The target was the TonB C-terminal domain-containing protein from Xanthomonas.

Target sequence: MQHMQGWMKAVLCAAACMTQAAVAEVSRPSAFMTQVRVEVGPDGSIVSAQADQGLHEKVRESIERRVSAWTFAPPTEQGRPVSAVTYVQVAACLVSKQDAVSLAIANAGNGPYRPPRVEFQPRSAPPPGLLSATALQLTIDYNVLANGRATFEQVHINSPTDARGARWLEGMAAQWVKAQRFKPEQLNNVPVSTRMQTNITLSGGPTTPRDLDNQRSLELPRQALSRECLQALGDTADQTVVVDSPVKLLSRGES

Starting minibinder: MRHTLTQTGPNLYSIVFESDDALDEAEVRREAERVLRERFPDDDFDLLFLSDGPGHVYVLATRR

A model of the two together, with the target as the first chain:
Amino acid sequence: MQHMQGWMKAVLCAAACMTQAAVAEVSRPSAFMTQVRVEVGPDGSIVSAQADQGLHEKVRESIERRVSAWTFAPPTEQGRPVSAVTYVQVAACLVSKQDAVSLAIANAGNGPYRPPRVEFQPRSAPPPGLLSATALQLTIDYNVLANGRATFEQVHINSPTDARGARWLEGMAAQWVKAQRFKPEQLNNVPVSTRMQTNITLSGGPTTPRDLDNQRSLELPRQALSRECLQALGDTADQTVVVDSPVKLLSRGES
Amino acid sequence: MRHTLTQTGPNLYSIVFESDDALDEAEVRREAERVLRERFPDDDFDLLFLSDGPGHVYVLATRR
Repeated sequence: MQHMQGWMKAVLCAAACMTQAAVAEVSRPSAFMTQVRVEVGPDGSIVSAQADQGLHEKVRESIERRVSAWTFAPPTEQGRPVSAVTYVQVAACLVSKQDAVSLAIANAGNGPYRPPRVEFQPRSAPPPGLLSATALQLTIDYNVLANGRATFEQVHINSPTDARGARWLEGMAAQWVKAQRFKPEQLNNVPVSTRMQTNITLSGGPTTPRDLDNQRSLELPRQALSRECLQALGDTADQTVVVDSPVKLLSRGES
Repeated sequence: MRHTLTQTGPNLYSIVFESDDALDEAEVRREAERVLRERFPDDDFDLLFLSDGPGHVYVLATRR
């Protein structure tokens, strides 16, 4: 029965392939934001790129290597080339394929370092009706000072809101800015100020069991999840935008 | 997912959720409900969610 031996070898190959296929499941993309400290030379090239030490070593090294190929406009101070320090916001997406992990990254701007966690606790309750509204869109303009503190400039409320709600939102936005602690950008080893704009979505709604049974849902910003992964290759949109920085990234990131 | 619950006023509580990954809306809502129900089983709260990053969500809970 020699054809049975050949067929059994083919079956074993197929079983091995099916086992590999069964193990190589399609993973959901893992999307995250991270900040990379970048030292920029007077010619606009990157001298050093240092990603978050909390990242897995292979991910961190990959991000650092790829960011190191980016370029900046030569930093200047009063027309003279100088060195600079900035922090590049990187949107990253990890995708598992069969037997490899693929990392997609995109430039999401550069500016002062923003710590990932800041204690922020409003001390007054929102006015009635604000919590029953659908999602509210805010844009907060502020200035990061050379000492890393921030000053509130204004809030743009991009959703319909009455005067009482608008006053509460402005107070909340000012408190949010005041709570932030940044590491400033530098020119020629001297900290400098940077103008910033942060987009925030507020979602409200009741959380009682009765309200959940009515299936009202509170929508968190989908753009934080979907845009970071689905658009990492072509989308530079970001929750935080540096409006005016003396350190200007020229590269768009990966292709 | 990690959380910190703090009272910031007589009927106002702040819950900060954070994760190494982006946080899903439905998951954060379920966790906020669980935290409040465990601590205050007889109370109802209005929630306001503020996200200033994919892995960081503030929840403002106002007792009715």

All structures and binding outcomes here are predictions, and none was checked by experiment.

## Variant 1: R39E/S51A

Computed binding went down with R39E/S51A. The swaps reversed a charge in the binder's helix and removed a hydroxyl from strand 3. Neither this variant nor the starting sequence docked reliably, so contacts could not explain the drop.

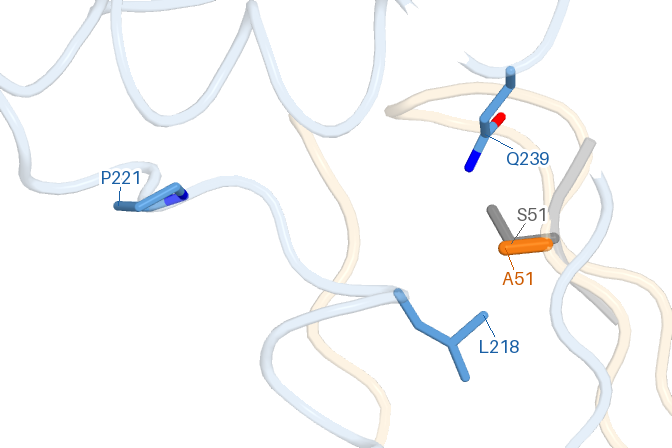
S51A near target L218, P221 and Q239, with the old side chain gray, the new one orange and target residues blue. Each close-up shows one of several predicted models, with close polar atoms joined by dashes; the text counts only contacts that most of the models share.

## Variant 2: D46L/L47Q/D52Y

D46L/L47Q/D52Y lowered computed binding. It removed acids from binder strand 3 and the following loop, and made position 47 polar. The docking remained too uncertain to interpret.

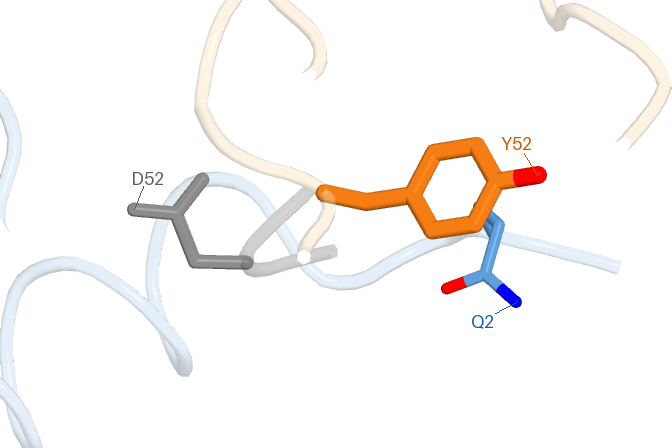
D52Y near target Q2, with the old binder laid onto the new pose.

## Variant 3: T8W/D46I

With T8W/D46I, computed binding fell. Adding hydrophobic side chains to binder strands 1 and 3 produced no dependable pose, and the starting sequence remained the parent.

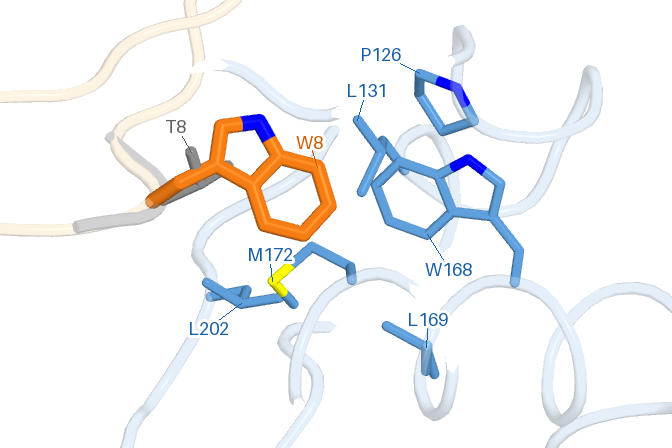
T8W near target P126, L131 and W168, with the old binder laid onto the new pose.

## Variant 4: L50I/H56Q

L50I/H56Q raised computed binding and became the parent sequence. A credible pose emerged, with binder I50 in strand 3 against target L202, and binder Q56 in strand 4 grazing the target's P116–V118 loop. Isoleucine's branching favors strands and may have helped, but neither swap was tested alone.

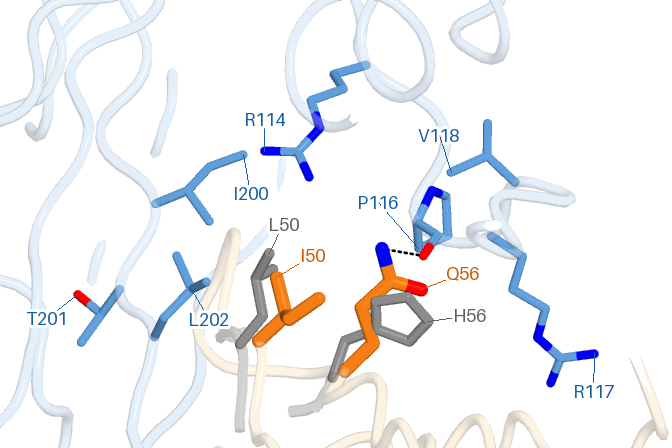
L50I/H56Q with target P116, R117, V118 and L202.

## Variant 5: S14D/E18R

Computed binding dropped sharply with S14D/E18R, both in binder strand 2. In the parent sequence, S14 had only brushed target Q121, while E18 had formed a salt bridge with target R117. The variant had no reliable pose, plausibly because arginine replaced attraction with repulsion, though D14 may have contributed.

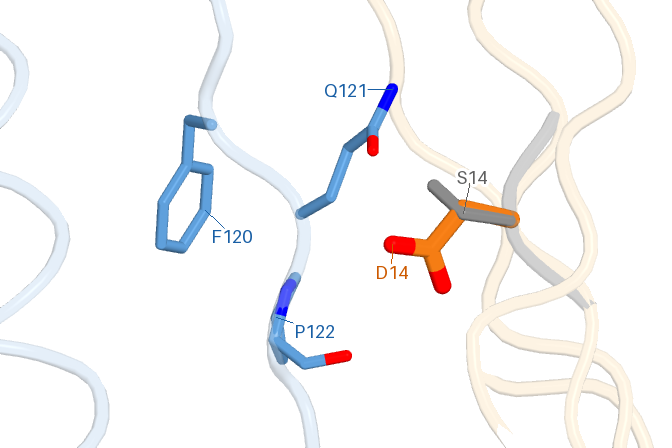
S14D near target F120, Q121 and P122, with the variant laid onto the earlier pose.

## Variant 6: L48V/L60P

L48V/L60P sent computed binding far down. Binder L48, in strand 3, had nestled among target P126, L131, W168 and L202, and binder L60, in strand 4, had met target P122 and W168. Valine has less reach and proline disrupts strand hydrogen bonding, so either could explain why the docking became uncertain.

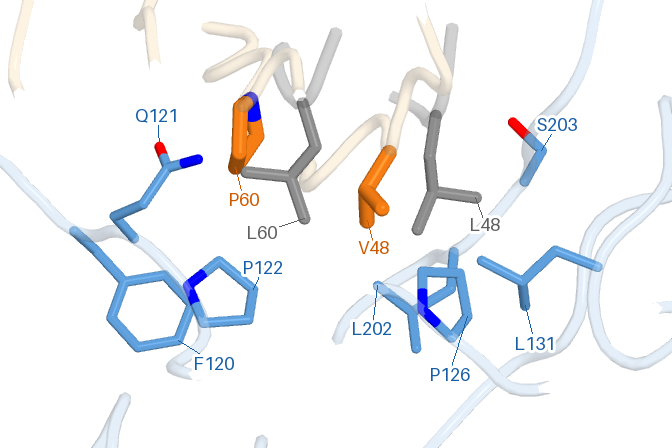
L48V/L60P with target P122, P126, L131 and L202.

## Variant 7: T6R/E25H

Computed binding went up with T6R/E25H, and both swaps were kept. In binder strand 1, T6 had rested against target Q121, whereas R6 sat near the like-charged target R117. In the binder's helix, H25 gave up the hydrogen bonds E25 had made to target S203 and Q215. These contacts did not explain the gain.

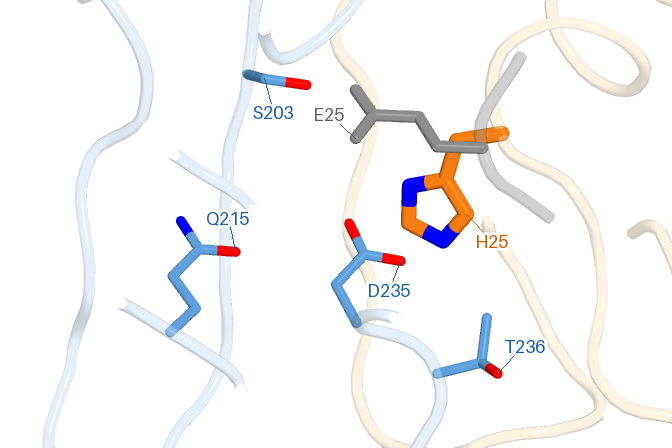
E25H with target S203 and Q215.

## Variant 8: E18D/P54A

E18D/P54A left computed binding about level and was not kept. Binder D18 preserved the salt bridge to target R117, suggesting that a shorter acid could serve. The pose shifted, and binder loop position 54 moved from target M33 to R114. Binder Q56 gained a hydrogen bond to the target's V118 backbone, while binder A22 lost its backbone bond to target A31.

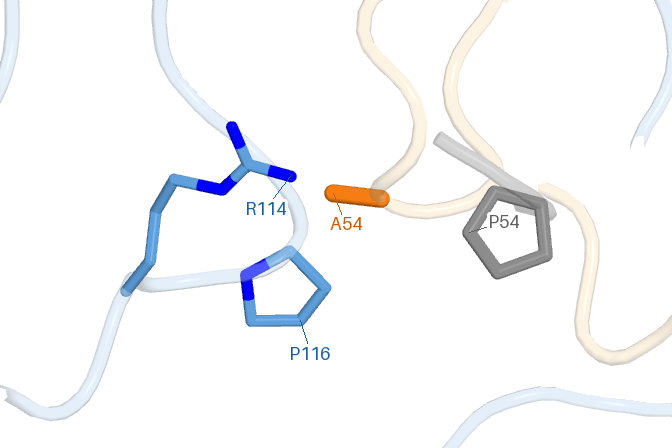
P54A near target R114 and P116, with the old binder laid onto the new pose.

## Variant 9: L23F/L48E

A steep fall in computed binding followed L23F/L48E. Binder loop residue L23 had made no lasting target contact, whereas L48 had occupied the hydrophobic patch around target W168. Placing an acid there was the likelier reason that no reliable pose remained, although the swaps came together.

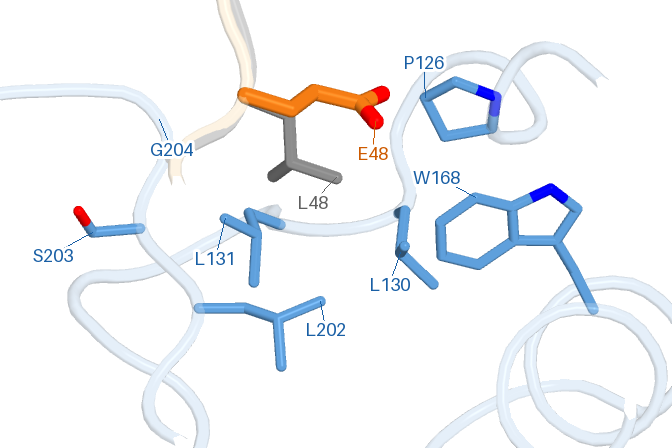
L48E near target P126, L131, W168 and L202, with the variant laid onto the earlier pose.

## Variant 10: L48Q

L48Q alone drove computed binding far down, and the binder no longer docked convincingly. Glutamine is uncharged and close to leucine in size, so the patch formed by target P126, L131, W168 and L202 appeared to need a nonpolar partner.

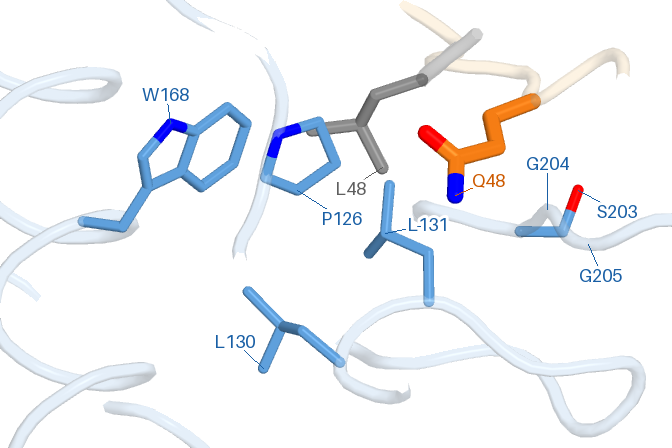
L48Q with target P126, L131 and W168.

## Variant 11: Y58E

Computed binding fell steeply with Y58E. Binder Y58, in strand 4, had lain against target F120 and hydrogen-bonded to the target's V118 backbone. Glutamate offers neither the ring nor the hydroxyl donor, which probably explains the loss of a dependable pose.

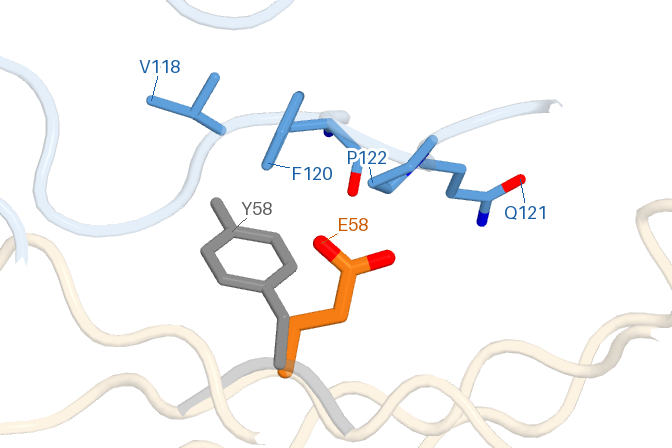
Y58E near target V118 and F120, with the variant laid onto the earlier pose.

## Variant 12: D52N

D52N brought computed binding down. Binder loop residue D52 had made a salt bridge and a backbone hydrogen bond to target R114, hydrogen-bonded to target W176, and nestled against W176 and I200. N52 instead touched target F120 in a shifted pose, which also cost binder A22 its backbone bond to target A31. Asparagine has nearly the same shape, so the charge probably anchored this loop.

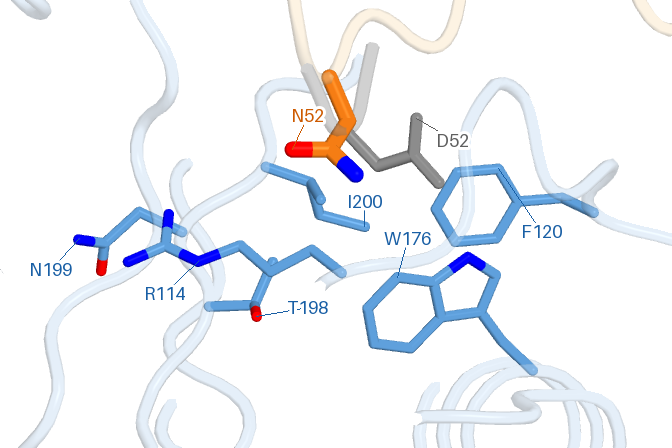
D52N with target R114, F120, W176 and I200.

## Variant 13: T62V

T62V increased computed binding and was carried forward. In binder strand 4, T62 had only skimmed target A125 and P126, while V62 settled against both and reached target L131. That leucine also gained binder D46 as a neighbor and lost binder L48. Exchanging a hydroxyl for a methyl likely suited this nonpolar surface.

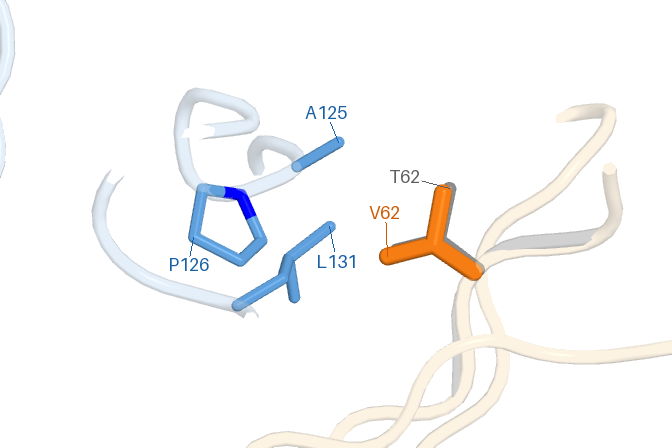
T62V near target A125, P126 and L131, with the old binder laid onto the new pose.

## Variant 14: E33L/F49L/G55Q

Computed binding rose with E33L/F49L/G55Q, which became the parent sequence. Binder positions 33 and 55 had previously made no steady contact. Now L33, in the helix, met target T207 and L212, and Q55, in a loop, lay against target F32 and hydrogen-bonded to the M33 backbone. Binder L49 kept the backbone bond F49 had made to target S203, while binder D21 and R29 reached target S30 and S203, respectively. The wider interface probably helped, but no swap could be credited alone.

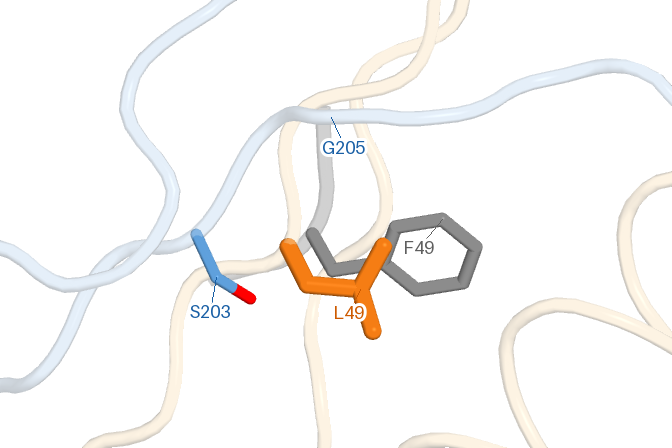
F49L with target S203 and G205.

## Variant 15: L12K/E18R

L12K/E18R cut computed binding heavily. In binder strand 2, L12 had lain along target R123, S124 and A125, a contact K12 lost. Binder R18 faced target R117 with a like charge in place of the salt bridge. The pose shifted, bringing binder H25 onto target T201–S203 but separating binder L48 from target P126. Both swaps were plausible causes.

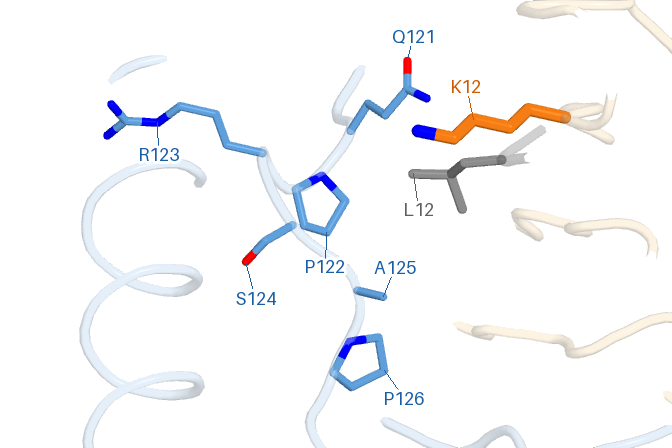
L12K with target R123, S124 and A125.

## Variant 16: L49F/Q55R

Computed binding went far down with L49F/Q55R. Binder F49 kept the backbone bond to target S203 and added contact with G205. Binder R55 still bonded to the target's M33 backbone but left F32. Binder D21 and L48 also parted from target S30 and S203, respectively. These modest changes did not clearly account for so large a drop.

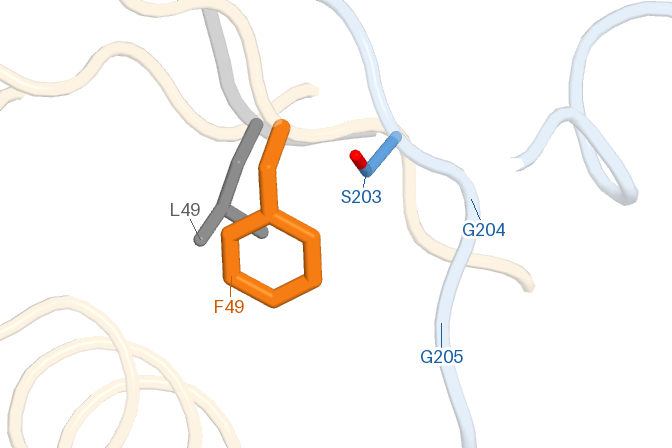
L49F with target S203, G204 and G205.

## Variant 17: M1H/S14D

M1H/S14D produced a large decrease in computed binding. The binder's first residue stayed clear of lasting contact, and D14 brushed target Q121 as S14 had. Binder Q56 lost a hydrogen bond to the target's P116 backbone, which hardly explained the scale. Aspartate's poor fit in strands may have mattered, but S14D was never isolated.

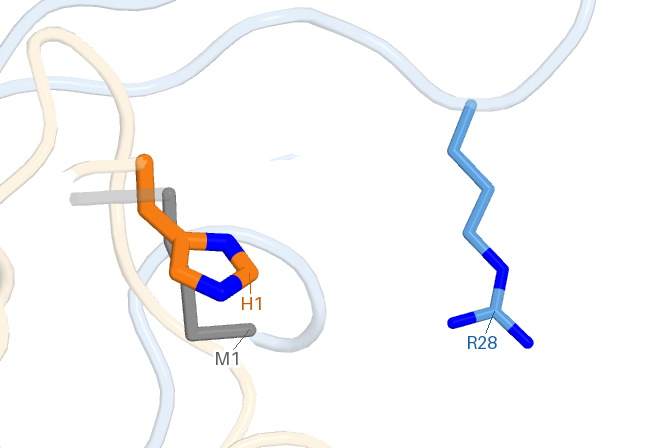
M1H with target R28.

## The resulting design

Variant 14 was the best overall, carrying T6R/E25H/E33L/F49L/L50I/G55Q/H56Q/T62V. It had a confidently modelled interface and far higher computed binding than the start.

Final sequence: MRHTLRQTGPNLYSIVFESDDALDHAEVRREALRVLRERFPDDDFDLLLISDGPQQVYVLAVRR

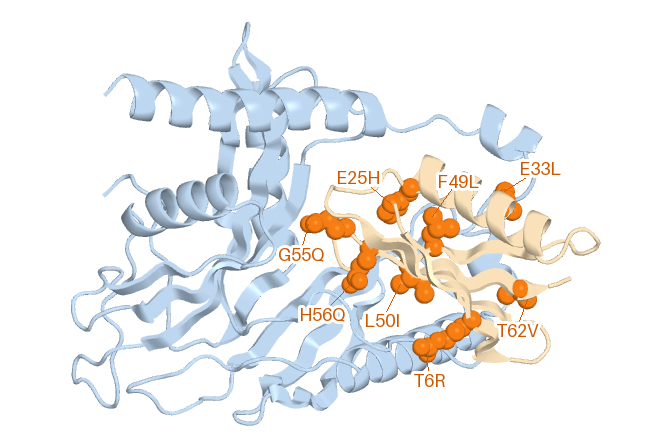
The final complex, with the target pale blue, the binder pale orange and side chains changed from the start as orange spheres.

## What the target wanted

The predictions favored a binder strand paired with the target's, through backbone bonds from binder L49 and S51 to target S203 and T201. Beside it, binder L48, I50, L60 and V62 covered the hydrophobic surface formed by target P122, P126, L131, W168 and L202. Single swaps supported leucine at binder position 48, valine at 62, tyrosine at 58 against target F120, and aspartate at 52 against target R114 and W176.

Evidence from combined swaps favored an acid at binder position 18 for target R117, leucine at 12 along the target's R123–A125 loop, leucine at 33 near target L212, and glutamine at 55 beside target F32. Binder R6 ended in a salt bridge with target E119, though its own contribution was untested.

The clearest predicted liabilities were a polar residue at binder position 48, glutamate at 58 and loss of the charge at 52. Arginine at 18, aspartate at 14, lysine at 12, proline at 60 and the L49F/Q55R pair also accompanied large computed losses, although those swaps were never tested singly.